User: The target is a GNAT family N-acetyltransferase from Clostridium.

Target sequence: MLLVNYFKSFFDNNYFCGYVGVLDNKIVAISVGMKKPWINGIEYYIDEFCVDYDMQGKGIGSSFIKGIEEDISKQGMNGMILNTEKDFPSYNFYIKNGFKGIDNLVVLGK

Starting nanobody, numbered sequentially like the target: DVQLQESGGGLVQAGGSLRLSCAASGSGSRIALWGWWRQAPGKEREFVARIIMGSTIKLADSVKGRFTISIDSAENTLALQMNRLKPEDTAVYYCFALSEGEYWGQGTQVTVSS

Structure prediction before any mutation:
Amino acid sequence: MLLVNYFKSFFDNNYFCGYVGVLDNKIVAISVGMKKPWINGIEYYIDEFCVDYDMQGKGIGSSFIKGIEEDISKQGMNGMILNTEKDFPSYNFYIKNGFKGIDNLVVLGK
Amino acid sequence: DVQLQESGGGLVQAGGSLRLSCAASGSGSRIALWGWWRQAPGKEREFVARIIMGSTIKLADSVKGRFTISIDSAENTLALQMNRLKPEDTAVYYCFALSEGEYWGQGTQVTVSS
């Protein structure tokens, strides 16, 4: 069974946090991100999401997402968000795991 | 448990280079995230560079193009090559590792004189 453990930064003004997935006492997945304030609360912004290459195709990624989703409210967060490209293989993975596009928002850089 | 020991700090003139090393030891040496943070006097500790799962690299914008991060798997060491150093890079540099827990080194001083 995949264990999903939360971690946070020791820095007071750094929202850096994330999750590790442990299987058979080995770390097989990691998500790194931050608590990101938004209008309806605090969301977990996923900056990095990695599954051990040798463990891909075995449902580890989906189990990891589910474990994170079950834990975020305990850590004071009420949503999950990320950026990805539609032509990346990871896009279909996120859609299959319940992520949805936010069609009325755009990313603007300067 | 993981123990981290930094080395390679010192005094260097602006424009110079230093290479920091962080040796990891202990029974649980599998490290999912390994990186460098720094803290200047009177400031909060800030991110410098990290490697996730031995391959995915991120650098702070302020050091991109000047700093390089790498892992020597045979020696179980993390390195930070710092080039074109500026006085603003003066800080204590801390090695950080995430494995079964969160581990910090004791820090190494880098001082860049103008």

Advisor: All structures and binding effects here are computed estimates that experiments would have to confirm.

User: What does Arg30Ser + Leu33Met + Met53Leu do? In CDR1, Arg30 salt-bridges target Asp52 and Leu33 grazes target Phe16, Ile30 and Val32. In CDR2, Met53 rests on target Val28, Ile30 and Asp52.

Advisor: Predicted affinity is about unchanged, so the starting nanobody remains the working design. Ser30 hydrogen-bonds to target Ile27's backbone, Met33 meets target Ile30, and Leu53 contacts target Ile30, Cys50 and Val51. These may offset the salt bridges lost at binder positions 30 and 50.

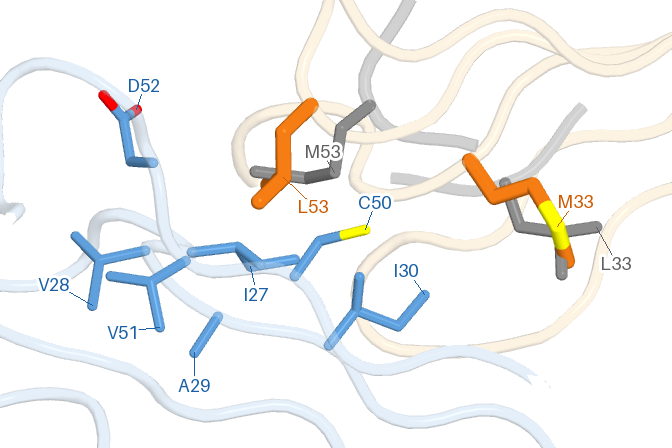
Met53Leu and Leu33Met near target Ile30, Cys50 and Val51, with old side chains gray, new ones orange and target residues blue. Each close-up shows one of several predicted models, with close polar atoms joined by dashes; the text goes by what most predictions agree on, which may be fewer bonds.

User: And Leu33Ile + Lys58Tyr + Leu98Phe? Besides Leu33's light contacts, this affects Lys58's salt bridge to target Asp47 and CDR3 Leu98's packing against target Phe7.

Advisor: The mutant is a predicted loss, with no reliable binding pose. Removing the charge or crowding Phe7 could be responsible.

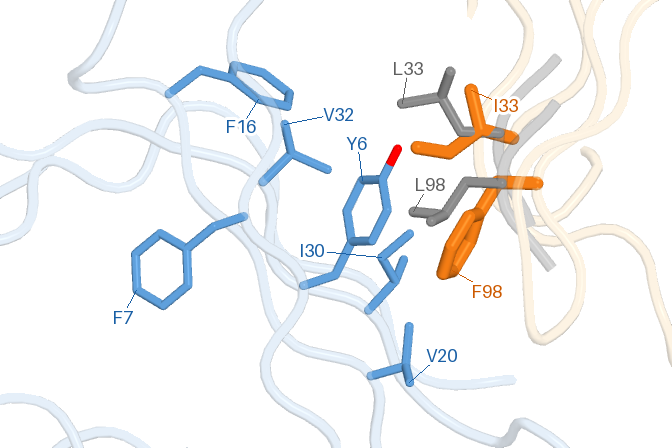
Leu98Phe and Leu33Ile with target Phe7, Phe16 and Ile30.

User: How about Ile52Val + Met53Ile + Ser99Phe? Ile52 lies against target Glu48 and Cys50, Met53 against the Val28–Ile30 strand, and Ser99 brushes target Ile27.

Advisor: Predicted affinity is lower, and the pose is uncertain. The shorter, branched CDR2 side chains may reach the target less well.

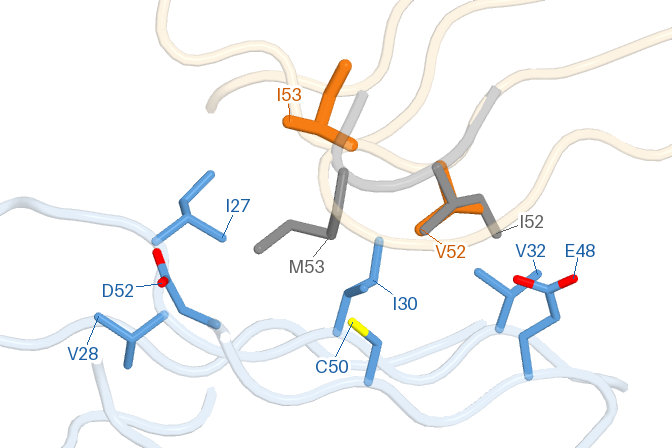
Ile52Val and Met53Ile with target Ile30, Glu48 and Cys50.

User: What about Met53Phe + Glu102Ile? Met53 sits on that strand, while CDR3's Glu102 only skims target Phe7, Lys8 and Phe10.

Advisor: This pair is computed to be favorable and becomes the working design. Phe53 spreads over target Ile27 through Ile30 and Cys50 through Asp52, and Ile102 settles on target Phe7. Binder Phe96 and Leu98 gain nonpolar contacts, though Trp37 leaves target Phe11. Both substitutions plausibly bury more hydrophobic surface, so neither gets sole credit.

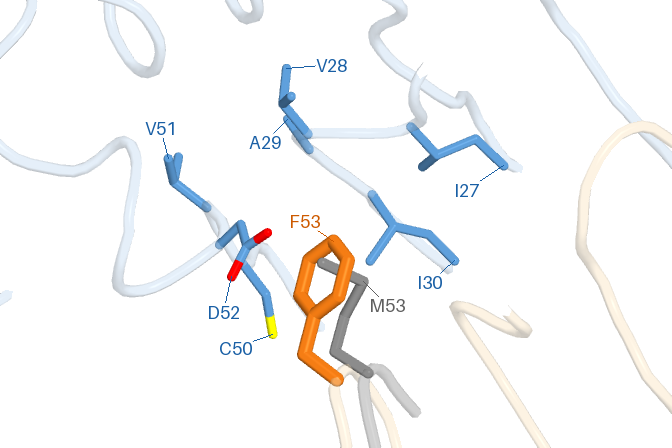
Met53Phe with target Ile27 through Ile30 and Cys50 through Asp52.

User: Then Ile52Val + Phe53His? Ile52 touches target Glu48 and Cys50, and Phe53 covers that broad patch.

Advisor: Predicted affinity is much lower, with no dependable pose. Histidine's smaller, polar ring probably suits the largely nonpolar patch poorly, and valine trims the neighboring contact.

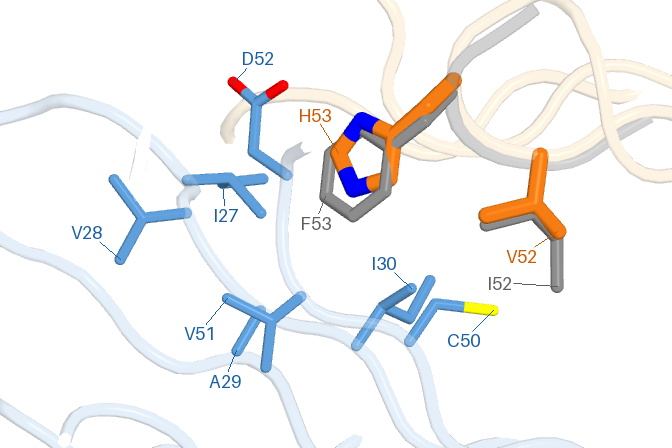
Phe53His and Ile52Val, laid onto the working design's pose, near target Ile30 and Cys50.

User: What happens with Ala32Trp + Arg50Leu? Ala32 sits against target Ile27, and Arg50 pairs with target Asp47 and Glu48.

Advisor: They bring a large predicted loss and no clear pose. Tryptophan may not fit alanine's space, and leucine cannot pair with acidic residues.

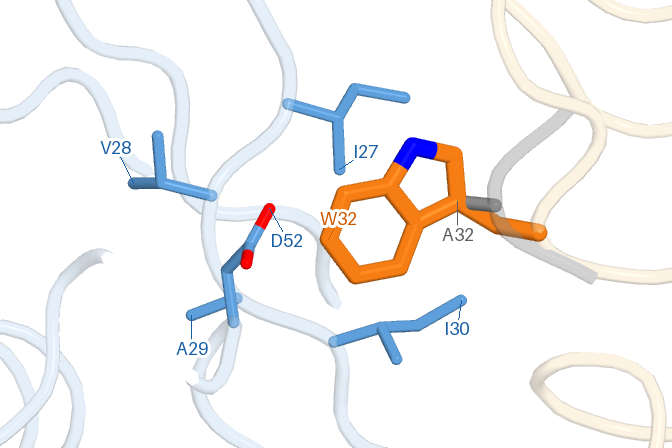
Ala32Trp with target Ile27, Ala29 and Ile30.

User: And Leu33Val + Arg50Ser + Phe53Met + Lys58Arg? Leu33 now rests on target Ile30, Arg50 and Lys58 both pair with target Asp47, and Phe53 fills its patch.

Advisor: The set is predicted to be very harmful, leaving the pose unresolved. Giving up both the ring and Arg50's charge is a plausible cause.

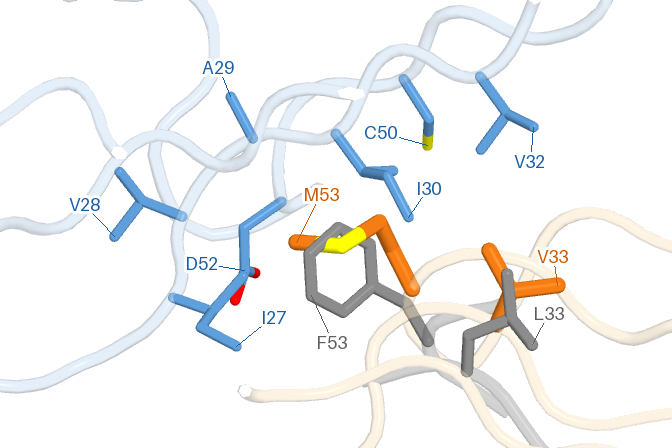
Phe53Met and Leu33Val with target Ile27, Ile30 and Cys50.

User: How does Leu33Gln + Phe53Tyr fare? Both original residues contact target Ile30.

Advisor: It is computed to be strongly unfavorable, without a trustworthy pose. Each substitution brings a polar group to a greasy surface, where shedding water may be costly.

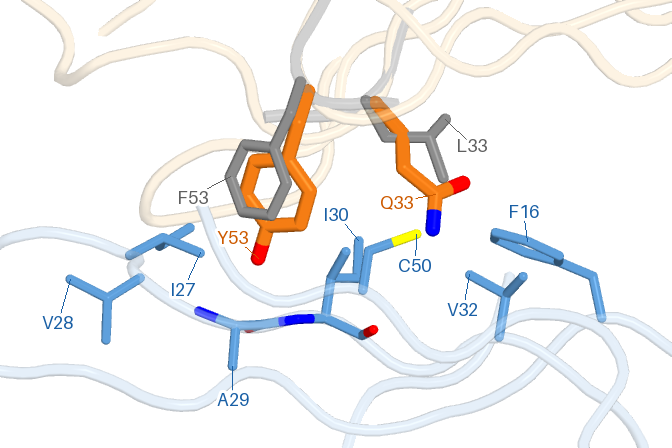
Phe53Tyr and Leu33Gln, laid onto the working design's pose, near target Ile27, Ile30 and Cys50.

User: What of Phe53Leu + Leu98Asn? Phe53 spans its patch, and Leu98 touches target Phe7, Val20 and Ile30.

Advisor: Predicted affinity is far lower, and no firm pose emerges. Leucine likely covers less than the ring, while asparagine is a poor partner for hydrophobic residues.

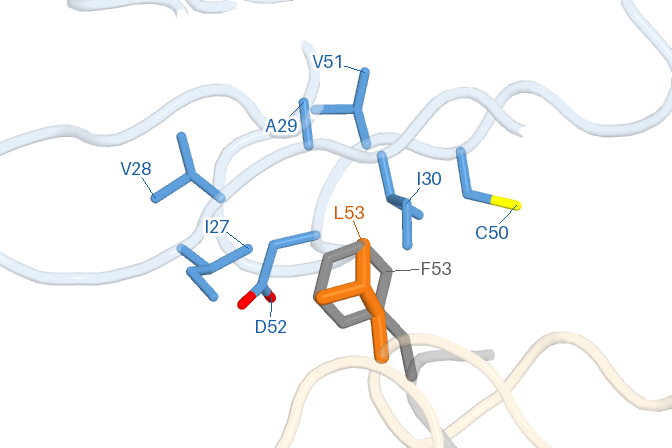
Phe53Leu with target Ile27, Ile30 and Cys50.

User: And Arg30Glu + Phe53Leu + Ile102Leu? Arg30 and Phe53 both reach target Asp52, and Ile102 lies on target Phe7.

Advisor: This is a large predicted loss, again with an uncertain pose. The salt bridge cannot survive charge reversal, but the missing ring, shared with the previous mutant, may matter more.

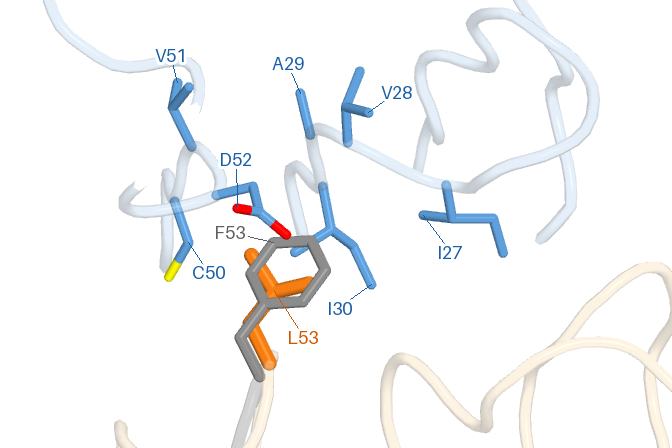
Phe53Leu with target Val28, Ile30 and Asp52.

User: What about Leu33Ser + Phe53Lys + Ile102Ser? The first two old residues contact target Ile30, the third target Phe7.

Advisor: Together they are predicted to be very harmful, and no convincing pose forms. Polar or charged replacements probably strip away hydrophobic packing.

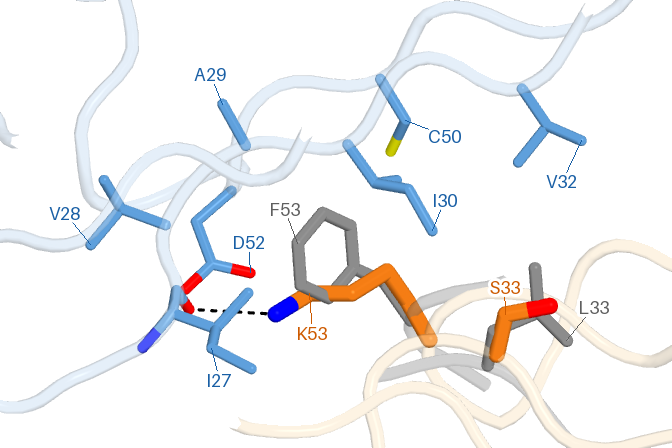
Phe53Lys and Leu33Ser with target Ile30, Val32 and Cys50.

User: How about Arg30Ser + Leu98Ile + Glu100Tyr + Gly101Glu? Arg30 pairs with target Asp52, Leu98 meets target Phe7, Val20 and Ile30, and CDR3's Glu100 and Gly101 have no lasting contacts.

Advisor: Predicted affinity is higher, making this the working design. Tyr100 makes a backbone hydrogen bond to target Asn5 and leans on target Val22. Ile98 contacts target Phe7, Phe16 and Ile30, and Ile102 extends to target Ser9 and Phe16. Ser30 and Glu101 make only glancing contact. Broader CDR3 packing may outweigh the lost salt bridges to target Asp47 and Asp52.

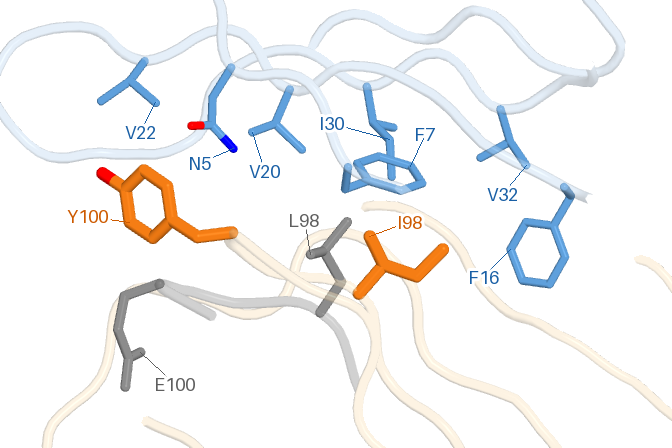
Leu98Ile and Glu100Tyr with target Asn5, Phe7, Phe16 and Val22.

User: Then Ile52Trp + Phe53Ser + Tyr100Leu? Ile52 and Phe53 flank target Cys50, and Tyr100 engages target Asn5 and Val22.

Advisor: The combination is computed to be highly unfavorable, with no reliable pose. Serine presumably leaves the patch uncovered, and tryptophan next door may be too bulky.

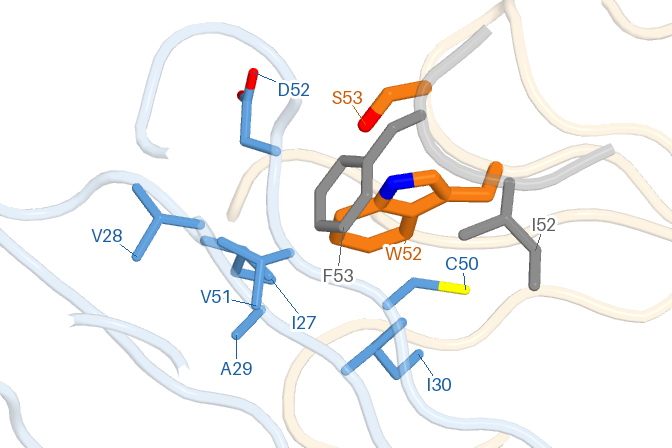
Phe53Ser and Ile52Trp with target Ile30, Cys50 and Asp52.

User: And Ser30Asp + Trp34Met + Thr56Asn? Ser30 brushes target Lys26 and Ile27, Trp34 has no consistent target contact, and CDR2's Thr56 rests on target Cys50.

Advisor: This is a predicted gain and is carried forward as the working design. Asp30 nestles against target Lys26 and Ile27, hydrogen-bonding to the latter's backbone, and binder Lys58 gains a salt bridge to target Glu48. These polar contacts may explain it, since Met34 makes no regular contact and Asn56 only grazes Cys50.

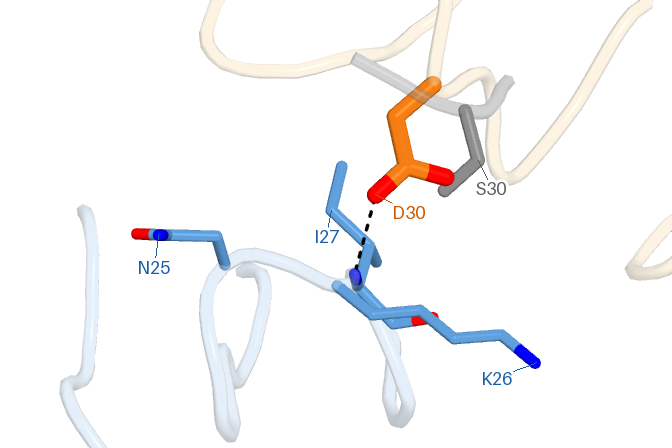
Ser30Asp with target Asn25, Lys26 and Ile27.

User: What does Asp30Ile + Arg50Tyr + Phe53Met do? Asp30 holds target Ile27's backbone, Arg50 pairs with target Glu48, and Phe53 covers its patch.

Advisor: Predicted affinity is much lower. Binder Ile30 keeps only target Lys26, Tyr50 hydrogen-bonds to target Glu48, and Met53 reaches just target Ala29 and Ile30. Both salt bridges to Glu48 vanish, as does Tyr100's bond to target Asn5, so the damage is probably shared.

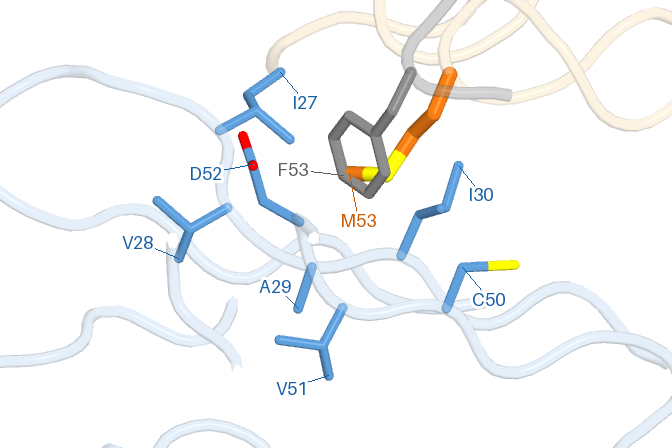
Phe53Met with target Ala29, Ile30 and Cys50.

User: What about Ser99Phe + Ile102Trp? Ser99 skims target Val20 and Ile27, while Ile102 contacts target Phe7, Lys8, Ser9 and Phe16.

Advisor: The pair is predicted to be harmful. Phe99 reaches target Ile27 and Trp102 retains most of isoleucine's partners, but Asp30 and Tyr100 lose their hydrogen bonds to target Ile27 and Asn5. The added bulk may displace the loops.

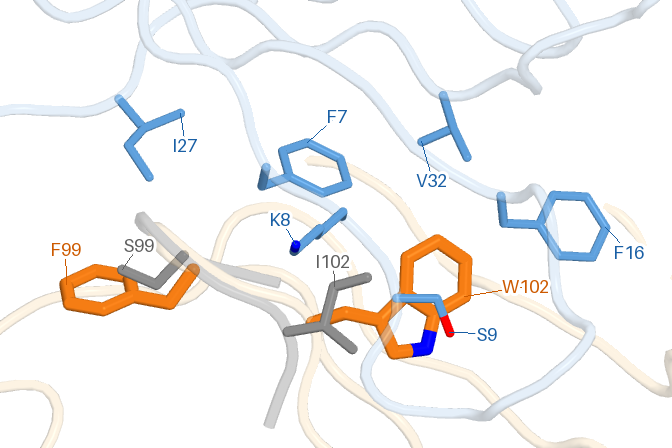
Ile102Trp and Ser99Phe with target Phe7, Phe16 and Ile27.

User: And Phe53Tyr + Tyr100Thr + Ile102Val? Phe53 lies on its patch, Tyr100 on target Asn5, Val22 and Ile27, and Ile102 on target Phe7 through Ser9 and Phe16.

Advisor: The result is a large predicted loss. Tyr53 hydrogen-bonds to the backbone of target Ile27 and Ala29 but packs only against target Asp52. Thr100 makes faint contacts, and Val102 keeps only target Phe7. The new hydrogen bonds apparently cannot repay the lost packing.

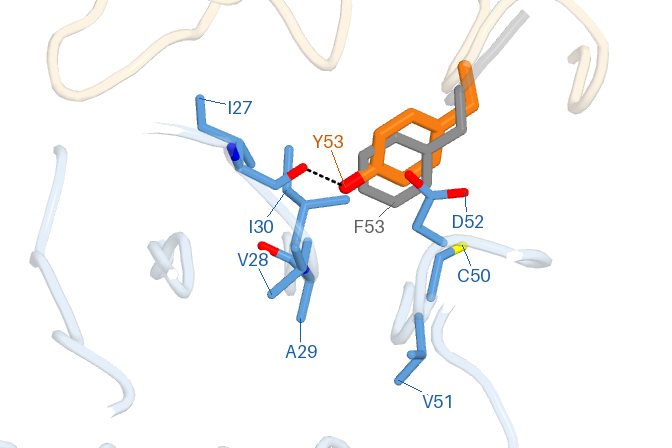
Phe53Tyr with target Ile27, Ala29 and Asp52.

User: Which design is best overall?

Advisor: The working design established by Ser30Asp + Trp34Met + Thr56Asn. Its predicted affinity is far higher than the starting nanobody's, though its modelled interface is only moderately certain.

Final sequence: DVQLQESGGGLVQAGGSLRLSCAASGSGSDIALMGWWRQAPGKEREFVARIIFGSNIKLADSVKGRFTISIDSAENTLALQMNRLKPEDTAVYYCFAISYEIYWGQGTQVTVSS

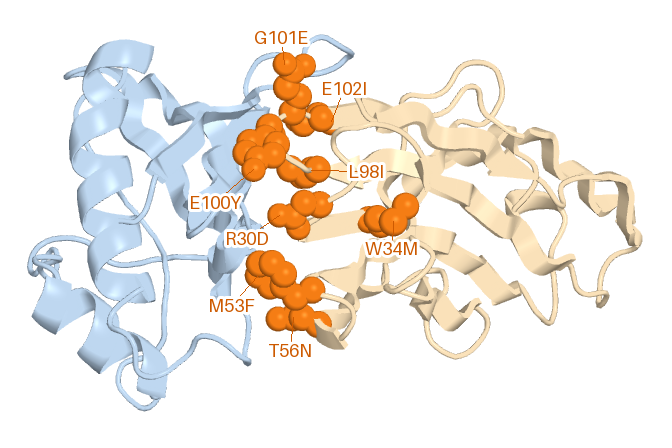
The final complex, with the target pale blue, the binder pale orange and side chains that differ from the start as orange spheres.

User: What does this target want from a binder?

Advisor: The predictions favor hydrophobic coverage of its strands, though substitutions always came in groups, so individual roles are inferred. Binder Phe53 looks central, spanning target Ile27 through Ile30 and Cys50 through Asp52. Every mutant replacing it shows a large predicted loss. Around it, the predictions favor small Ala32 and aliphatic Leu33 and Ile52. In CDR3, they favor isoleucines at 98 and 102 against target Phe7, and aromatic Tyr100 by target Asn5 and Val22.

The favored polar contacts are Asp30's hydrogen bond to target Ile27's backbone and positive charges at binder positions 50 and 58 facing target Glu48. The predictions argue against polar residues at binder positions 33, 53 and 98, removing Arg50's charge, and bulky aromatics at 32, 52, 98, 99 or 102.